The starting design is a 65-residue minibinder of three helices, set against dephospho-CoA kinase. All structures and binding outcomes described here are computed, not measured.

Target sequence: MARADGQRADRGEQAPPFVGLTGGLGAGKTTALALLRELGAATLSSDEVVHELLEQPEVVAEIAERFGERVLADGRVDRGRLAETVFADPEARRALEQILWPRVGAEVAAWRARAAAQQPPPRALVVEVPLLFEAGMEGAFDATIAVVADDSVRSERLVGRDQRALAERDRRQLPQHEKAARATFTVRNDGTIEQLRAQLSAVLATIAPCKARR

Starting binder sequence: PISRFDAFMIAFVKLGELPPDATDEEQEERLKEIYVELYGDDTLEGKEEFVRLFRLDWNHLLGSV

The predicted pose of the binder on its target:
Amino acid sequence: MARADGQRADRGEQAPPFVGLTGGLGAGKTTALALLRELGAATLSSDEVVHELLEQPEVVAEIAERFGERVLADGRVDRGRLAETVFADPEARRALEQILWPRVGAEVAAWRARAAAQQPPPRALVVEVPLLFEAGMEGAFDATIAVVADDSVRSERLVGRDQRALAERDRRQLPQHEKAARATFTVRNDGTIEQLRAQLSAVLATIAPCKARR
Amino acid sequence: PISRFDAFMIAFVKLGELPPDATDEEQEERLKEIYVELYGDDTLEGKEEFVRLFRLDWNHLLGSV
């Protein structure tokens, strides 16, 4: 077995592989992350980082100070009111960015530290990155997973959501087939949760028992 | 060289050092400086691509609020 020695893991022992996960809108990335967590991975969703930060007391306090009590409900940030405020006003948007940006970086680092301290160690560290390939981030990961689903399945999952805004976001991403072609692994979420779990279990079995593939 | 994922995480932290009222132009200039610091590349093309991709990634995340 070839040794992995470039960007050195401590003493060459088996650090959990660092895995990127992506997929198109409605493909089921949230479900895939939950299943990976059940299968022994530590997971991080980029979207969830922002939502989790908005629950932190010091962040709530800064938001209340900058935007006033109108964006709060019961002492917590009301995301709908905050979104209305920041997306209509560029100055408000920049103020929110200045609150969130330093904390996004810190939260990712804190998550990696917590995952590294787990006992037993996680089978993998999985980060969901919506624009993984579009932003050229694949080189950061030992492996990448693309979650895909048929257009009809994805459309059903998006019923009741703002279809125009979601369609616009979807058009700004690479087509699913290109994500699948570039990813190390592709999993298809067209069937049951157990079918998706089986695919993800097989992926983890391939990457978890040894060093990340090259 | 540093991966773009790691570079963006560092950029998030460093941009937070700007004053709360920093303009978009000031943010962009700071991003170009960060790019040069991390990659050692002062070309216009490299700096502008870094800014473009950072804004693409962040705009997507901010849209999830």
């Amino acid at each position: 077995m070839a040794r992995a020695d470039g960007q050195r893991a401590d003493r060459g022992e088996q650090a959990p592989p660092f895995v990127g996960l992506t997929g198109g809108l409605g493909a089921g990335k949230t479900t895939a992350l939950a299943l990976l967590r059940e299968l022994g991975a530590a997971t991080l969703s980029s979207d969830e980082v922002v939502h989790e930060l908005l629950e932190q007391p010091e962040v709530v306090a800064e938001i209340a100070e900058r935007f006033g009590e109108r964006v709060l409900a019961d002492g917590r940030v009301d995301r709908g009111r905050l979104a209305e405020t920041v997306f209509a006003d560029p100055e408000a948007r920049r103020a929110l960015e200045q609150i969130l940006w330093p904390r996004v970086g810190a939260e990712v680092a804190a998550w990696r530290a917590r995952a590294a301290a787990q006992q037993p160690p996680p089978r993998a560290l999985v980060v969901e990155v919506p624009l993984l390939f579009e932003a050229g981030m694949e080189g950061a990961f030992d492996a990448t997973i693309a979650v895909v689903a048929d257009d009809s399945v994805r459309s059903e999952r998006l019923v009741g959501r703002d279809q125009r805004a979601l369609a616009e976001r979807d058009r700004r991403q690479l087509p699913q087939h290109e994500k699948a072609a570039r990813a190390t692994f592709t999993v298809r979420n067209d069937g049951t949760i157990e079918q998706l779990r089986a695919q993800l279990s097989a992926v983890l079995a391939t990457i978890a028992p040894c060093k990340a593939r090259r | 060289p540093i991966s773009r994922f790691d570079a963006f995480m560092i950029a998030f932290v460093k941009l937070g050092e700007l004053p709360p009222d920093a303009t978009d132009e000031e943010q962009e200039e700071r991003l170009k400086e960060i790019y040069v610091e991390l990659y050692g590349d002062d070309t216009l093309e490299g700096k502008e691509e870094f800014v473009r991709l950072f804004r693409l990634d962040w705009n997507h995340l901010l849209g999830s609020v």

The binder's first helix places Phe5 in a hydrophobic patch that includes target Phe18, Val108, Met137 and Phe141. All three helices meet around target Trp101, which touches binder Phe12, Leu15, Gln27, Phe54 and Trp58. The third helix continues past target Arg93 and Pro130, and the chain ends beside target Leu54. Each variant is built on, and compared with, the best design so far, called the incumbent.

Assuming the binder acquires Gln27 to Arg, Leu53 to Met and His60 to Asn, the complex is predicted to be far less stable. The original residues touch target Trp101, Ala135 and the Pro130 loop, respectively. The variant cannot be placed reliably, so its contacts are unknown and no single substitution can be blamed.

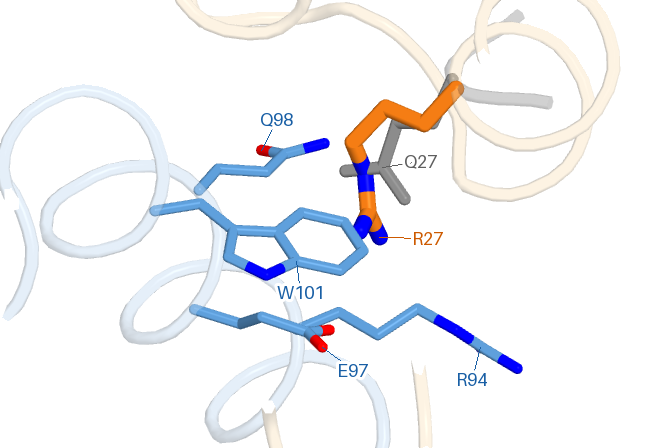
Gln27 to Arg beside target Arg94, Glu97, Gln98 and Trp101, with the old side chain gray, the new one orange and target residues blue. Only one of the repeated predictions is pictured each time, with dashes for its possible hydrogen bonds; a bond that most other predictions lack is treated as absent in the text.

The Ser64 to Gly variant is dropped, with much weaker predicted binding. Ser64 hydrogen-bonds through its backbone to target His51, and the variant has no dependable pose. Glycine could make the same bond, so its flexibility may instead be loosening the end of the third helix.

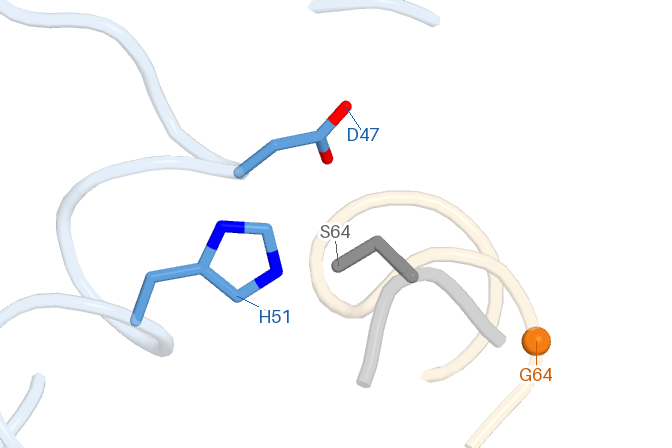
Ser64 to Gly, laid onto the earlier design's pose, with target Asp47 and His51.

Asn59 to Asp is flagged for a predicted affinity gain and is carried forward. On the third helix, a hydrogen bond to target Arg93 becomes a salt bridge, while binder Phe5 also picks up target Val129. A negative charge probably suits this basic neighborhood better than a neutral amide does.

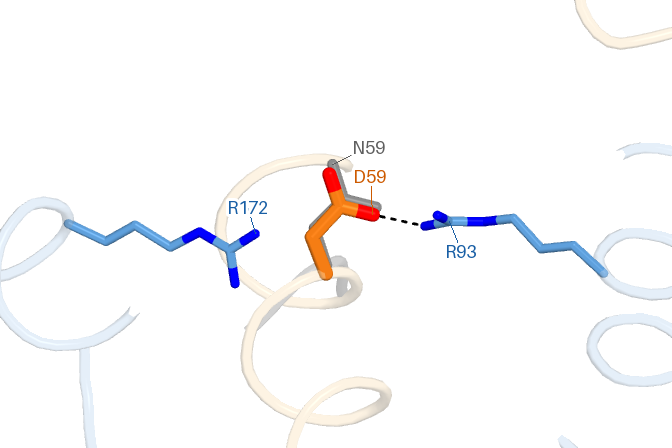
Asn59 to Asp with target Arg93 and Arg172.

If the binder takes Val65 to Ile, the complex is expected to be more stable, and this variant becomes the incumbent. The terminal residue keeps target Leu54 and trades Arg79 for Leu82 and Ala83, while binder Leu62 gains target Phe87. The larger side chain plausibly fills this nonpolar surface better.

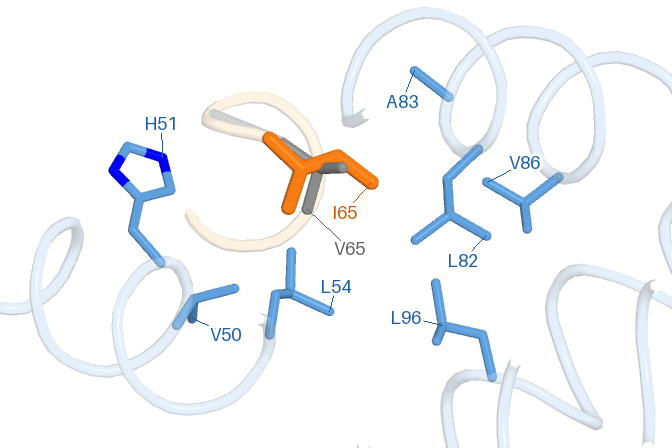
Val65 to Ile among target Val50, His51, Leu54, Leu82, Ala83, Val86 and Leu96.

The His60 to Asp variant is discarded, as it is modelled to bind far worse. Both residues lie against target Pro130 and Leu131, and the hydrogen bonding to Arg169 becomes a salt bridge. However, binder Leu62 loses target Phe87, and binder Ile65 loses target Leu54. The new charge pair may not repay the cost of holding a carboxylate against a nonpolar loop and disturbing nearby packing.

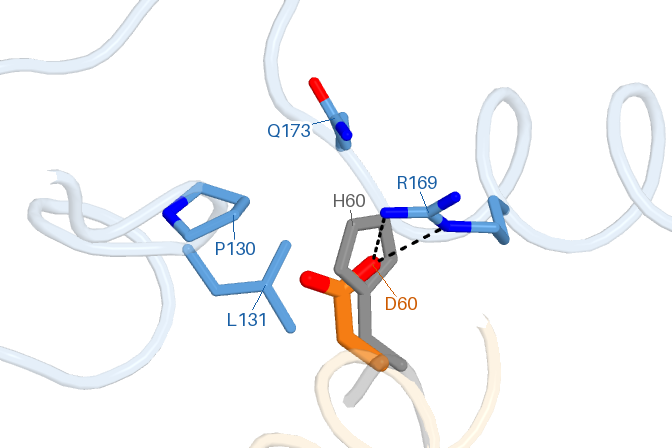
His60 to Asp with target Pro130, Leu131, Arg169 and Gln173.

Gln27 to Arg, on its own, is flagged for a large predicted loss of affinity. This second-helix residue stays against target Arg94 and Trp101, turns its hydrogen bond with Glu97 into a salt bridge, and adds hydrogen bonds to Gln98 and the Arg94 backbone. Binder Asp6, Val13 and Ala22 lose contacts elsewhere, but this mixed picture does not explain so large a fall.

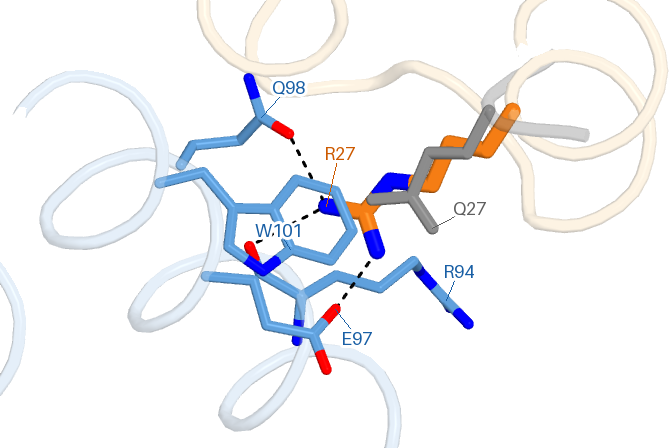
Gln27 to Arg with target Arg94, Glu97, Gln98 and Trp101.

With Gly16 to Tyr, Ala22 to Ser and Leu53 to Met, the computed complex is far less stable. In the incumbent, Gly16 grazes target Gln98 and Pro102, the Ala22 backbone bonds to target Arg94, and Leu53 rests on target Ala135. A ring in place of glycine could crowd the interface, but without a trustworthy pose the cause remains open.

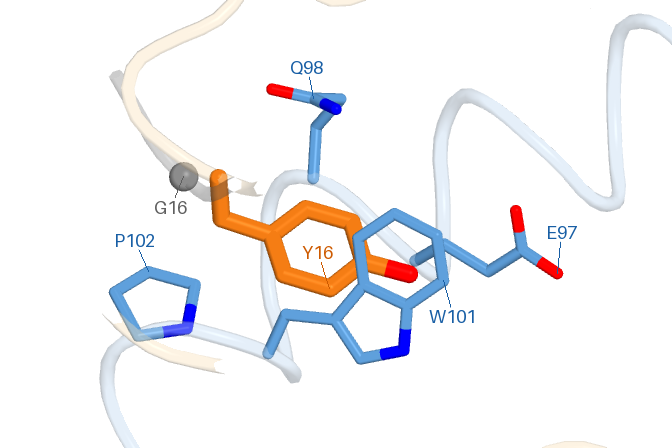
Gly16 to Tyr, laid onto the earlier design's pose, with target Glu97, Gln98, Trp101 and Pro102.

The variant combining Leu15 to Phe, His60 to Trp and Leu62 to Met is set aside, with much poorer predicted binding. It alters the partners of target Trp101, Pro130 and Phe87 at once, and no reliable arrangement emerges. Bulkier rings may not fit these occupied sites, although none of the substitutions is tested alone.

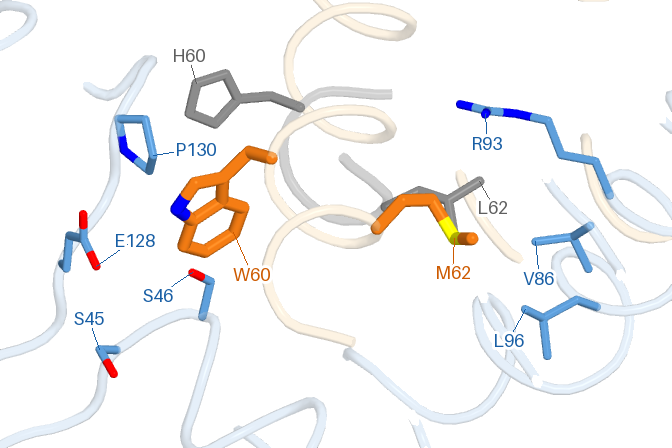
His60 to Trp and Leu62 to Met, with target residues including Ser46, Val86, Arg93 and Pro130.

Leu53 to Phe registers as probably neutral for predicted affinity, and the incumbent stays. Either side chain reaches from the third helix to target Ala135, and binder Leu56 loses its contact with target Arg172. The larger ring apparently finds no further surface to cover.

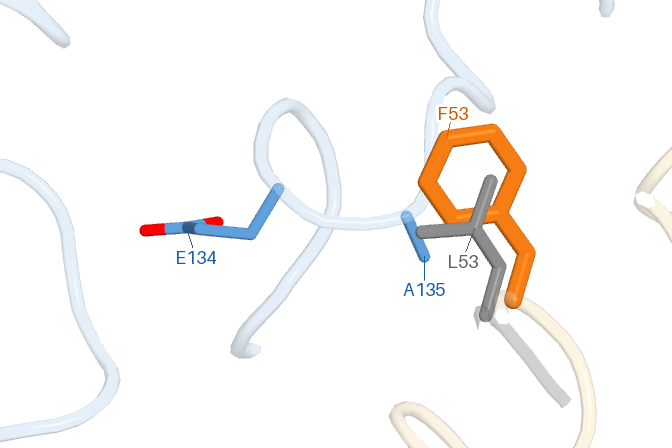
Leu53 to Phe with target Glu134 and Ala135.

Should the binder acquire Asp6 to Glu, Leu15 to Ala and Thr23 to Gly, a far less stable complex is predicted. Beforehand, Asp6 pairs with target Arg112, Leu15 covers target Trp101, and Thr23 skims target Arg94. Afterward, the binder's placement is uncertain. Reduced cover of the tryptophan is a plausible cause, but cannot be separated from the other changes.

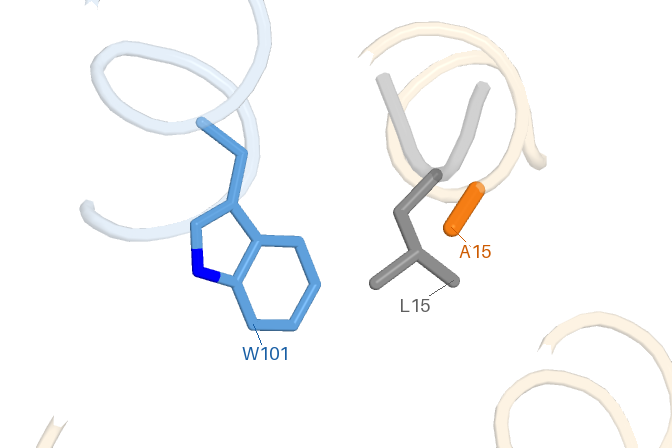
Leu15 to Ala, laid onto the earlier design's pose, with target Trp101.

The variant with Met9 to Gln, Gln27 to Arg and Asp57 to Tyr is kept, since it is predicted to bind better. Gln9 preserves methionine's contact with target Val108, and Arg27 makes the same contacts it made alone. Tyr57 retains target Met137, adds packing against Pro130 and hydrogen-bonds to Ser46, while binder Leu61 also reaches the proline. Because Arg27 alone is unfavorable, the gain seems to need one or both of its companions. Tyrosine, whose ring suits this nonpolar site, is the likelier contributor, though it is not isolated.

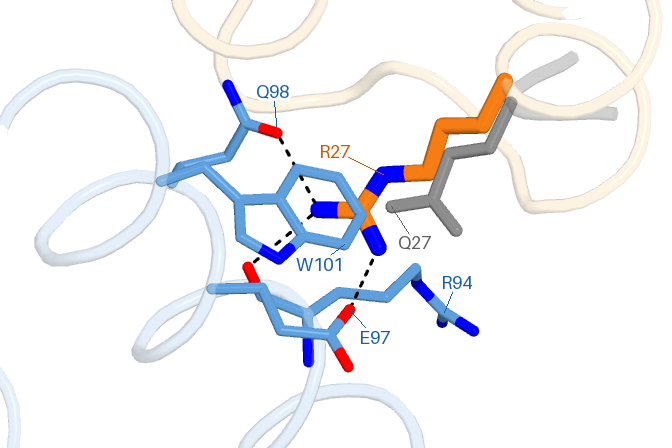
Gln27 to Arg beside target Arg94, Glu97, Gln98 and Trp101.

Arg27 to Tyr is flagged for a predicted affinity loss, so arginine stays. The ring keeps contact with target Arg94, Gln98 and Trp101, but gives up the Glu97 salt bridge and the bond to the Arg94 backbone. Binder Leu15 and Asp24 also lose contacts. In this background, arginine's polar network appears useful.

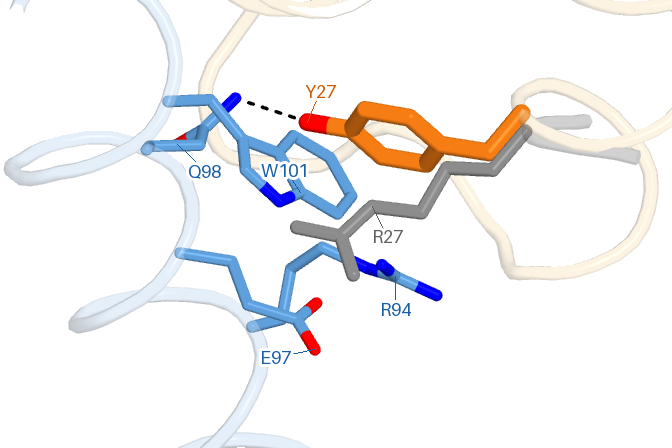
Arg27 to Tyr with target Arg94, Glu97, Gln98 and Trp101.

Given Asp59 to Glu, the complex is expected to be about as stable as before, and aspartate is retained. The longer side chain only brushes target Arg93, losing the salt bridge. Binder Arg55 meanwhile loses both a repulsive approach to that arginine and a salt bridge to target Glu97. These effects may offset one another, or a nearby negative charge may be enough.

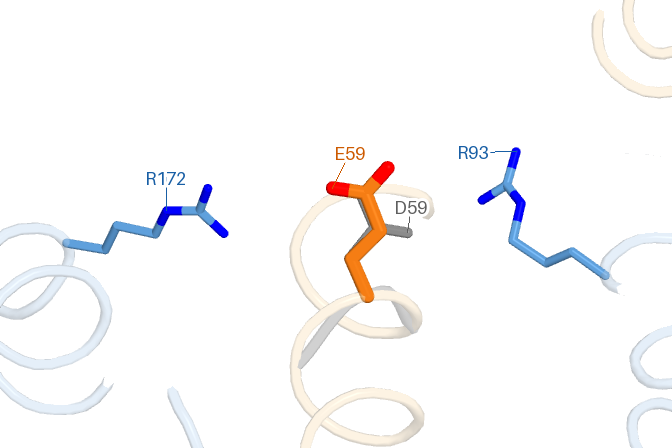
Asp59 to Glu with target Arg93 and Arg172.

The variant with Arg4 to Asn, Asp6 to Lys and Ala22 to Tyr brings neither gain nor loss in modelled binding, and is not adopted. Asn4 maintains the hydrogen bond to the target Ala135 backbone, and position 22 remains at the edge of target Arg94. Lys6 abandons the salt bridge to target Arg112, which suggests that this pair is dispensable, at least in this combination.

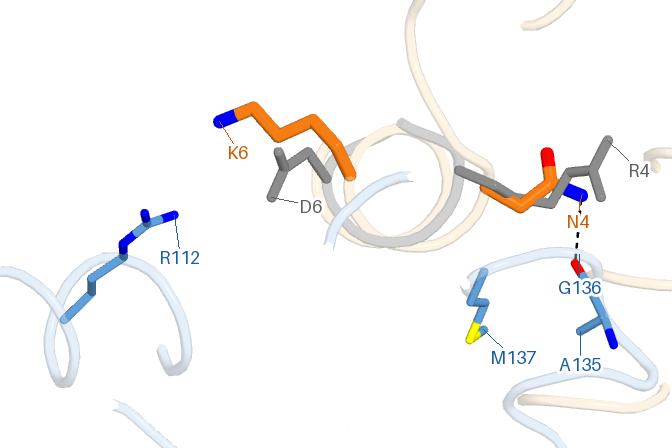
Arg4 to Asn and Asp6 to Lys with target Arg112, Ala135, Gly136 and Met137.

Val13 to Thr registers as making little difference to predicted affinity, and valine stays. On the first helix, valine sits against target Gly105, whereas threonine only grazes that residue and its neighbors. The contact seems to contribute little.

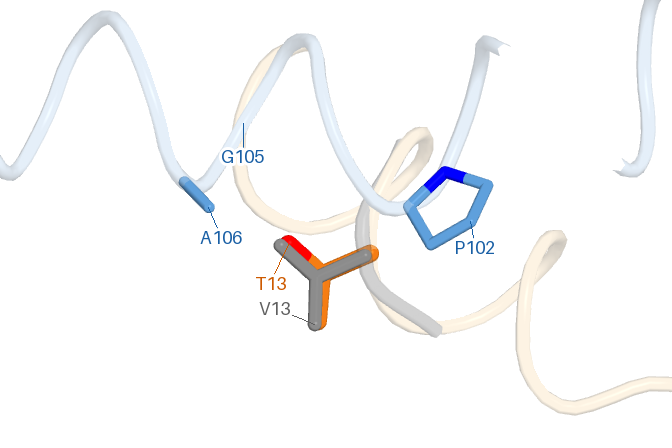
Val13 to Thr with target Pro102, Gly105 and Ala106.

The best design overall carries Met9 to Gln, Gln27 to Arg, Asp57 to Tyr, Asn59 to Asp and Val65 to Ile. It is predicted to bind far better than the starting design, with a confidently modelled interface.

Final binder sequence: PISRFDAFQIAFVKLGELPPDATDEEREERLKEIYVELYGDDTLEGKEEFVRLFRLYWDHLLGSI

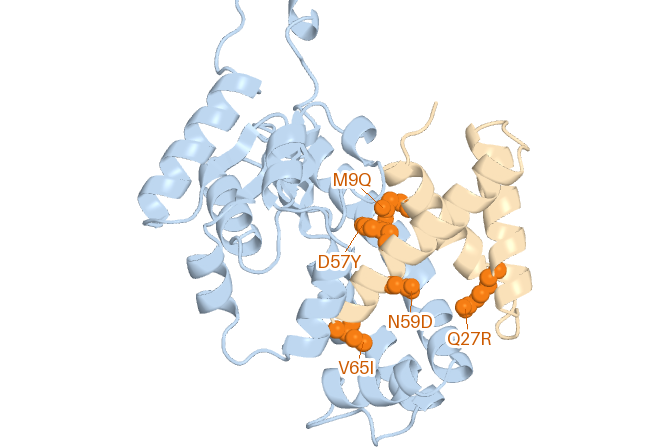
The final complex, with the target pale blue, the binder pale orange and side chains that differ from the start as orange spheres.

The predictions favor a binder built on nonpolar packing, with Phe5 in the patch around target Phe141, and Phe12, Leu15, Phe54 and Trp58 around target Trp101. These roles are inferred mainly from contacts, since none of these residues is varied alone. Single substitutions support an acidic residue at binder position 59 near target Arg93, isoleucine at 65, and keeping His60 and Ser64. Binder Tyr57, Gln9 and Arg27 are favored as a set, while positions 4, 6, 13, 22 and 53 tolerate some change.

The predictions disfavor glycine at binder position 64, aspartate at 60, Arg27 without its companions and tyrosine in its place. They also disfavor the tested combinations that resize Leu15 or Gly16. A new salt bridge does not by itself signal better predicted binding to this target, and is best judged together with the packing around it.